Designing a minibinder against a Fervidobacterium PD-(D/E)XK nuclease superfamily protein

The target was a PD-(D/E)XK nuclease superfamily protein from Fervidobacterium, or possibly one domain of it. The site lay mostly on beta strands, with many aliphatic and aromatic side chains and some polar and charged ones.

Target sequence: MISGILFGSGVYHEIEKEVSGGIIDILIENNGVAYIIELKVDKSAKEALEQIKERRYYEGFTSKKCYLIGVSIDSRLKNIKEWTYEVIEAK

Starting binder, 76 residues: QRRVRRVVLEQFIDALIRAFERRLGPDASPRIYEALERYRDEFIDELEEVLEGSDDPVEFIIVFLSLFAEALRRAQ

A model of the two together, with the target as the first chain:
């Protein structure tokens, strides 16, 4: 069943989701998978990914497979410069 | 199904636009918004075409971020 409320279509997303380790920039959950996305300006994608891991943003989603995604934004280009990801398997 | 997936992609795009606005300031967003408004359907159509028949989350992430970056590059 597809609702007219977009997050009710079997996909859940949040912007600046508060969790015990801090605030997740973007969280998307779909079909037993969680995507945890952190963006940083003029820093490396690896630094963004490491923040997700250091803050353990994924701890509340251990029943799901989690994709941790670090995204670097270049402020001069006003665009994504690079990204990297890591997978945490569901427990 | 196809319609539900498209709605999900549009929400993801909107979330990224707002994240860019928060990081780059409000002066960056009018150009980003206008560019993505112009290319939104093309971007989503291309993404759906690449992902047709595939539910691989890694392929989704890679293709999505690549196409999103390309849309923003065209805006500049």
């Amino acid at each position: 069943m597809i609702s007219g409320i977009l997050f009710g279509s079997g996909v859940y997303h949040e912007i600046e989701k508060e969790v015990s380790g801090g605030i997740i920039d973007i969280l998307i959950e779909n079909n037993g998978v969680a995507y945890i996305i952190e963006l940083k300006v003029d820093k490396s994608a690896k630094e963004a990914l490491e923040q997700i891991k250091e803050r353990r943003y994924y701890e509340g989603f251990t029943s799901k497979k989690c994709y941790l995604i670090g995204v670097s934004i270049d402020s001069r280009l006003k665009n994504i410069k690079e990204w990297t990801y890591e997978v945490i398997e569901a427990k | 199904q196809r319609r539900v997936r498209r709605v999900v992609l549009e929400q993801f795009i909107d979330a990224l636009i707002r994240a860019f606005e928060r990081r780059l300031g409000p002066d960056a967003s009018p150009r980003i918004y206008e560019a993505l408004e112009r290319y939104r359907d093309e971007f989503i159509d291309e993404l759906e075409e690449v992902l047709e028949g595939s539910d691989d989350p890694v392929e989704f992430i890679i293709v999505f971020l690549s196409l999103f970056a390309e849309a923003l590059r065209r805006a500049q």

Effects on binding were inferred from modelled complexes, so every structure and outcome here was computed rather than measured. All changes were made in the binder, each time to the working design, meaning the best one so far.

1. The first design changed L to S at position 24 and I to M at position 61. L24, in helix 1, had touched target V41, I73, S75 and K78, while I61, in helix 3, lay against target Y35 and I69. The variant was predicted to underperform the starting binder and was dropped. It could not be placed confidently on the target. Lost hydrophobic contact at position 24 was a plausible cause, though this design did not separate the changes.

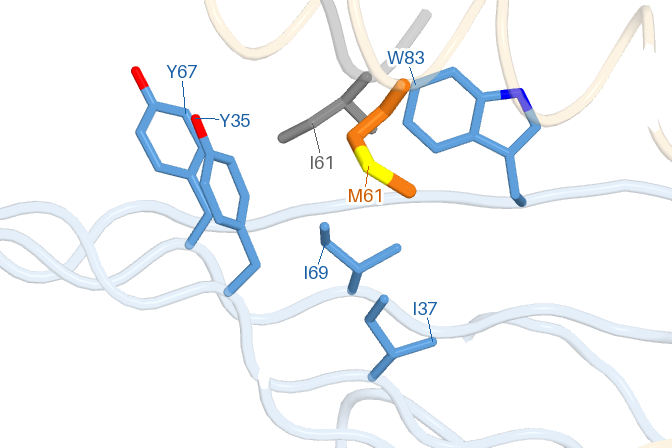
I to M at position 61 near target Y35, I69 and W83, with the old side chain gray, the new one orange and target residues blue. These views use one predicted model apiece and draw its polar contacts as dashes; the text follows the consensus of the predictions, so the two can differ.

2. Next came R to L at position 31 and Q to T at position 76. R31, in helix 2, sat near the similarly charged target K78, and the terminal Q76 hydrogen-bonded to the backbone of target L77 and K78. The modelled association seemed to deteriorate, so the starting binder stayed. No reliable binding geometry emerged. Perhaps threonine was too short to reach that backbone, outweighing any relief from charge repulsion.

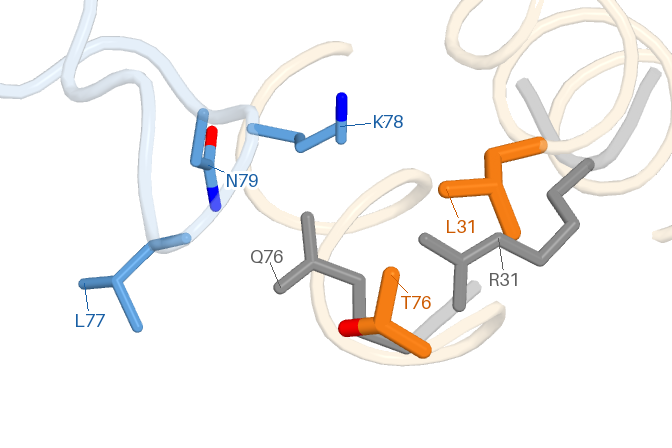
Q to T at position 76 and R to L at position 31, with target L77, K78 and N79.

3. This design changed F to L at position 60, in helix 3, where the ring had rested on target Y35. Predicted binding was improved, and the change was kept. L60 had no consistent target contact, but binder D56 gained a hydrogen bond to target Y67, and binder I62 met target Y85. A few other contacts were lost. Removing the ring may have let helix 3 settle more favorably.

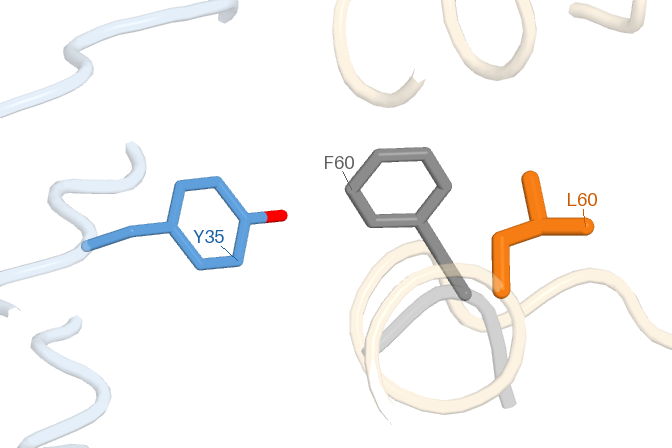
F to L at position 60, beside target Y35.

4. The changes were S to A at position 29, I to R at position 62 and Q to N at position 76. S29, in helix 2, had no regular partner, I62 touched target W83 and Y85, and Q76 bonded to the backbone of target L77. The result was a stronger predicted binder, which became the working design. R62 still touched target W83, N76 kept the backbone bond, and A29 stayed off the interface. Binder R23 gained a hydrogen bond to the backbone of target L39, so better seating of helix 1 may have helped, but no single change could be credited.

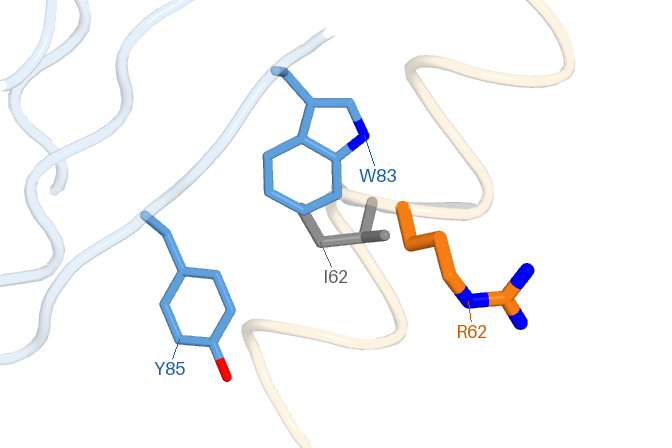
I to R at position 62, with target W83 and Y85.

5. This design combined R to K at position 22, E to Q at position 37 and A to G at position 69. R22 formed a salt bridge with target E16, E37 had no lasting contact, and the A69 backbone hydrogen-bonded to target N79. Modeling suggested that the binder retained its affinity, and the changes were not adopted. Both interactions survived, presumably because lysine kept the charge and the backbone bond needed no side chain.

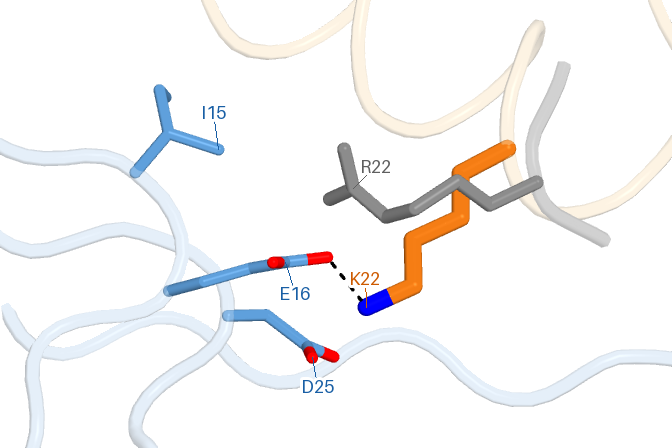
R to K at position 22, with target I15, E16 and D25.

6. Changing I to R at position 61 replaced a side chain nestled among target Y35, I69 and W83. This binder was predicted to fall far short of the working design, and its placement was uncertain. The likely problem was the cost of burying a charge among hydrophobic and aromatic groups.

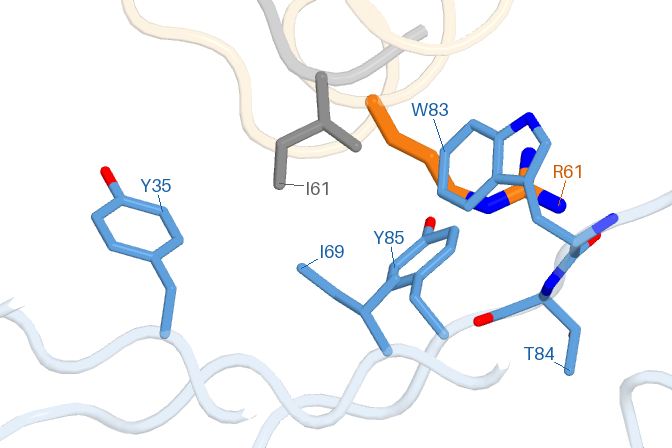
I to R at position 61, overlaid on the earlier design's pose, with target Y35, I69 and W83.

7. Next was F to L at position 20, in helix 1, where the ring reached target L39, I73, N79 and I80. The computed association seemed to deteriorate sharply. L20 retained only target L39 and I73, and the binder moved on the site. Leucine was probably too small to span this patch, despite being hydrophobic.

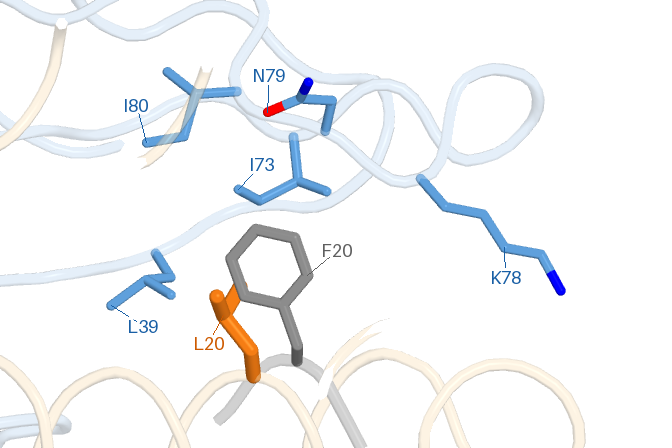
F to L at position 20, with target L39, I73, N79 and I80.

8. This design changed E to S at position 10, I to M at position 61 and V to T at position 63. E10 touched target I2, I61 touched target Y35, I69 and W83, and V63 had no stable partner. Predicted binding was preserved, and the working design stayed. S10 lost its contact, while M61 kept the same neighbors, as expected of a flexible hydrophobic residue. That pointed toward the serine as the trouble in design 1, although the backgrounds differed.

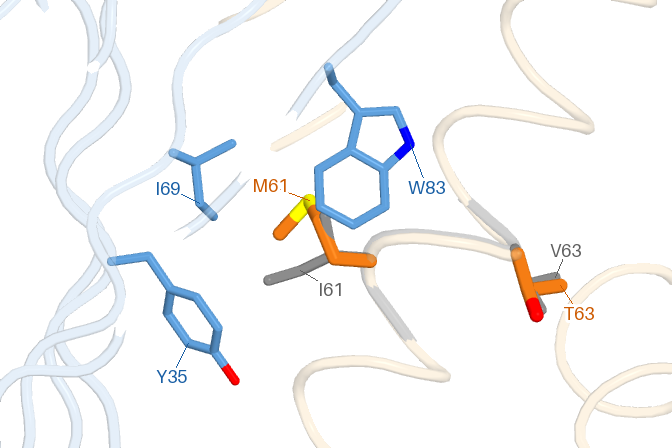
I to M at position 61 and V to T at position 63, with target Y35, I69 and W83.

9. Helix 1 received Q to S at position 11 and L to F at position 16. Q11 hydrogen-bonded to target H13, and L16 only grazed target I26 and L39. The binder ended up far stronger in the prediction, and both changes were carried forward. S11 kept the hydrogen bond and also touched target I28, F16 lay against target I26, I37 and L39, and binder V7 and V8 gained contacts. The ring probably filled an underused hydrophobic space, while serine may have allowed a closer approach. Neither change was tested alone.

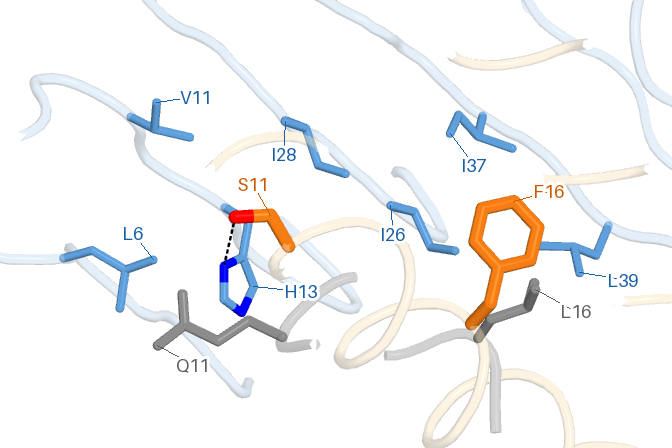
Q to S at position 11 and L to F at position 16, with target H13, I26, I28, I37 and L39.

10. The changes were A to S at position 15, F to Y at position 20 and V to T at position 63. A15 touched target I15 and I26, F20 spanned target L39, I73, N79 and I80, and V63 was off the interface. Modeling suggested that the binder lost affinity. S15 kept only target I26, and Y20 only target I73. The added hydroxyls probably suited these largely nonpolar spots poorly.

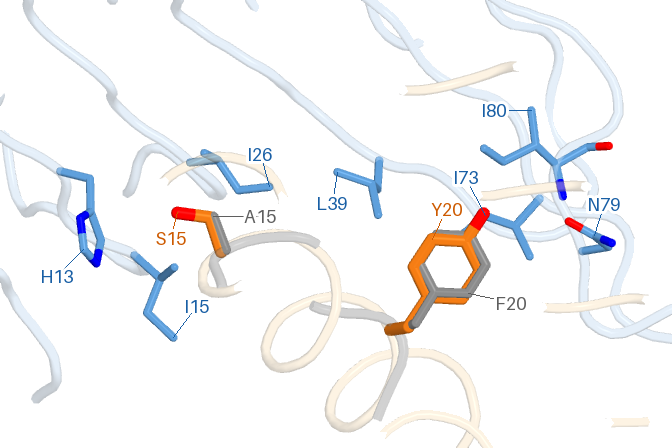
F to Y at position 20 and A to S at position 15, with target I15, I26, L39 and I73.

11. This design changed V to I at position 58, a helix 3 residue lying against target Y67 and Y85. It was predicted to perform like the working design and was not kept. I58 met the same tyrosines, so the extra carbon apparently added little.

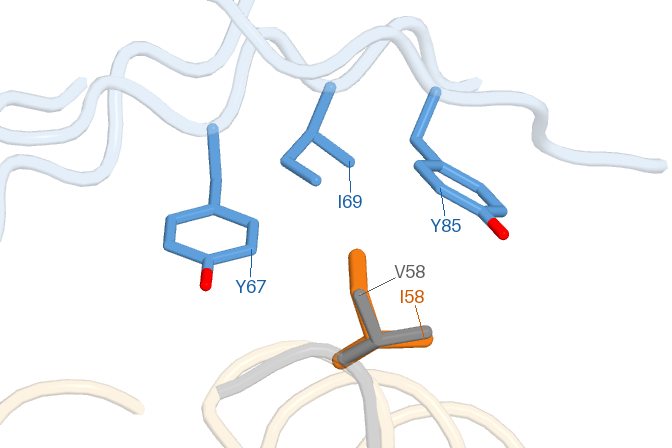
V to I at position 58, with target Y67, I69 and Y85.

12. Here V to Q at position 8 accompanied F to Y at position 20. V8 touched target V11 and Y35, and F20 covered target L39, I73, N79 and I80. The modelled association appeared much weaker. Q8 hydrogen-bonded to target S9 and Y20 to the backbone of target K78, but Y20 no longer reached target L39, N79 or I80, and binder S11 lost its bond to target H13. The new polar bonds apparently could not repay the lost interactions.

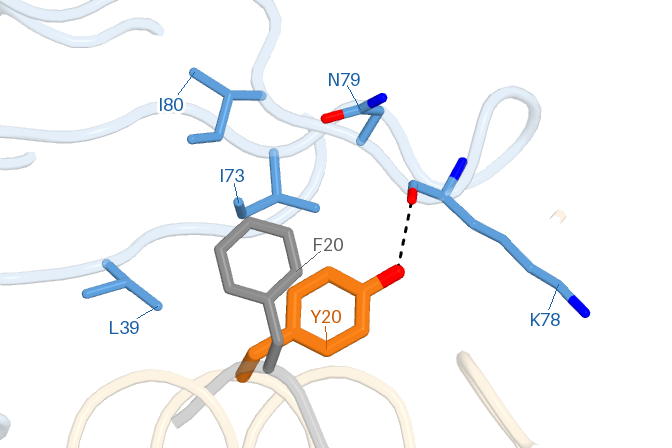
F to Y at position 20, with target L39, I73, K78, N79 and I80.

13. This design changed Q to T at position 1, F to W at position 16 and R to Y at position 23. Q1 had no regular contact, F16 lay on target I26, I37 and L39, and R23 made a salt bridge to target D25 and a hydrogen bond to the target L39 backbone. Predicted binding was severely impaired. W16 additionally reached target V71. Y23 hydrogen-bonded to target D25 but gave up the salt bridge and backbone bond. Lost charge pairing, crowding by tryptophan, or both could have been responsible.

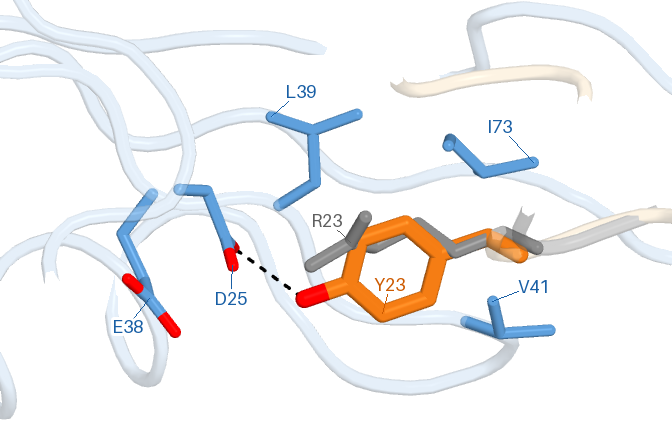
R to Y at position 23, with target D25, L39 and V41.

14. Next came V to L at position 7, F to R at position 12 and F to W at position 16. V7 touched target L6, S9 and V11, F12 touched target I28 and Y35, and F16 touched target I26, I37 and L39. The result was a far weaker predicted binder. L7 lost consistent contact, R12 kept only target I28, and W16 again reached target V71. A charge on this hydrophobic surface was a likely liability, though tryptophan, shared with design 13, was also suspect.

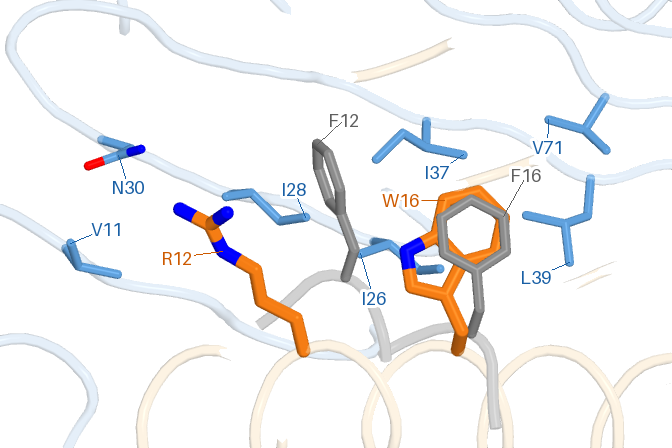
F to W at position 16 and F to R at position 12, with target I26, I28, I37, L39 and V71.

15. Changing A to V at position 19 enlarged a helix 1 residue facing target I26 and L39. Modeling indicated about the same affinity, and the working design stayed. V19 touched the same residues, suggesting room for a little more bulk but nothing new within reach.

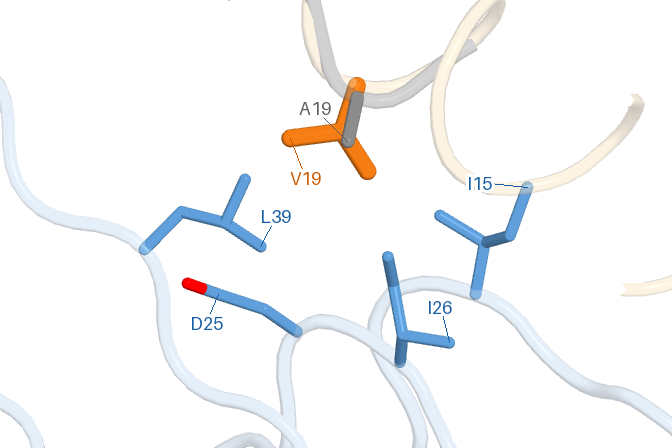
A to V at position 19, with target I26 and L39.

16. This design changed R to K at position 23, where arginine paired with target D25, bonded to the target L39 backbone and touched target V41 and I73. It was predicted to match the working design and was not adopted. K23 lost target V41 but kept both polar interactions, so a long, positively charged side chain seemed sufficient.

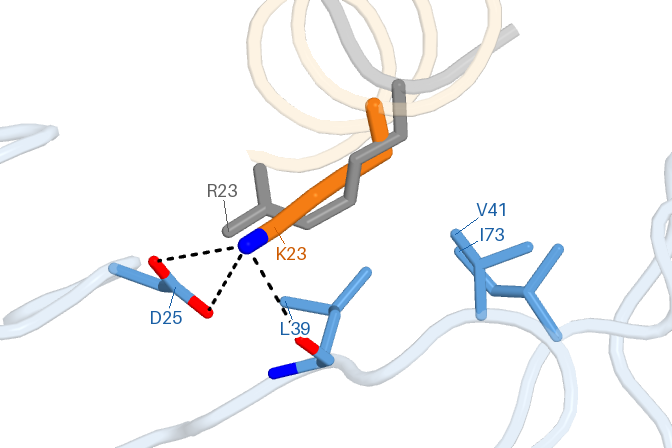
R to K at position 23, with target D25, L39, V41 and I73.

17. Next was L to A at position 65, in helix 3, where leucine rested on target I80 and W83. The computed association seemed to deteriorate greatly. A65 reached only target I80, the binder changed position, and binder V7 and V8 lost contacts over in helix 1. Leucine's reach to target W83 probably helped orient the whole binder.

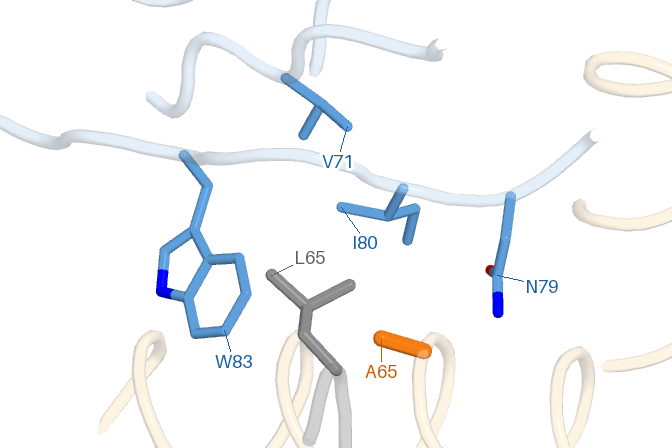
L to A at position 65, with target I80 and W83.

18. The changes were V to I at position 7, A to S at position 15 and A to R at position 69. V7 touched target L6, S9 and V11, A15 touched target I15 and I26, and A69 touched target I80 while its backbone bonded to target N79. Predicted binding was impaired. I7 and R69 kept those interactions, but S15 again lost target I15, and binder L65 lost target I80. The serine was suspect, as in design 10, though the bulky arginine may also have disturbed nearby packing.

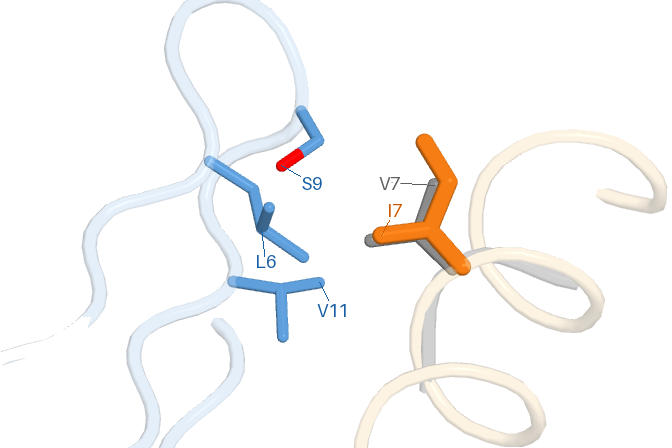
V to I at position 7, with target L6, S9 and V11.

The best overall was design 9, which had a confidently modelled interface and was predicted to bind far better than the start. It carried Q to S at position 11, L to F at position 16, S to A at position 29, F to L at position 60, I to R at position 62 and Q to N at position 76.

Final sequence: QRRVRRVVLESFIDAFIRAFERRLGPDAAPRIYEALERYRDEFIDELEEVLEGSDDPVELIRVFLSLFAEALRRAN

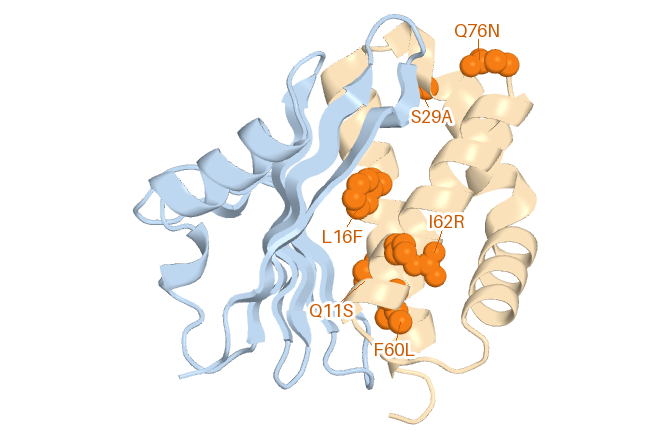
The whole final complex, with the target pale blue, the binder pale orange and side chains that differ from the start as orange spheres.

The predictions favored a binder that covered the target's hydrophobic strands with helices 1 and 3. On helix 1, that meant phenylalanines at positions 12, 16 and 20, supported by aliphatic residues at 7, 8 and 24, alanine at 15, and alanine or valine at 19. On helix 3, they favored valine or isoleucine at 58, leucine over phenylalanine at 60, isoleucine or methionine at 61, and leucine at 65 against target I80 and W83. Around this core, arginine or lysine at 22 and 23 paired with target E16 and D25, and serine at 11 hydrogen-bonded to target H13.

The clearest things to avoid, each predicted from a single change, were arginine at 61, leucine at 20 and alanine at 65. Designs with polar or charged replacements at 8, 12, 15 or 24, tyrosine at 20 or 23, or tryptophan at 16 were also disfavored, but those changes came with others, so their individual costs remained uncertain.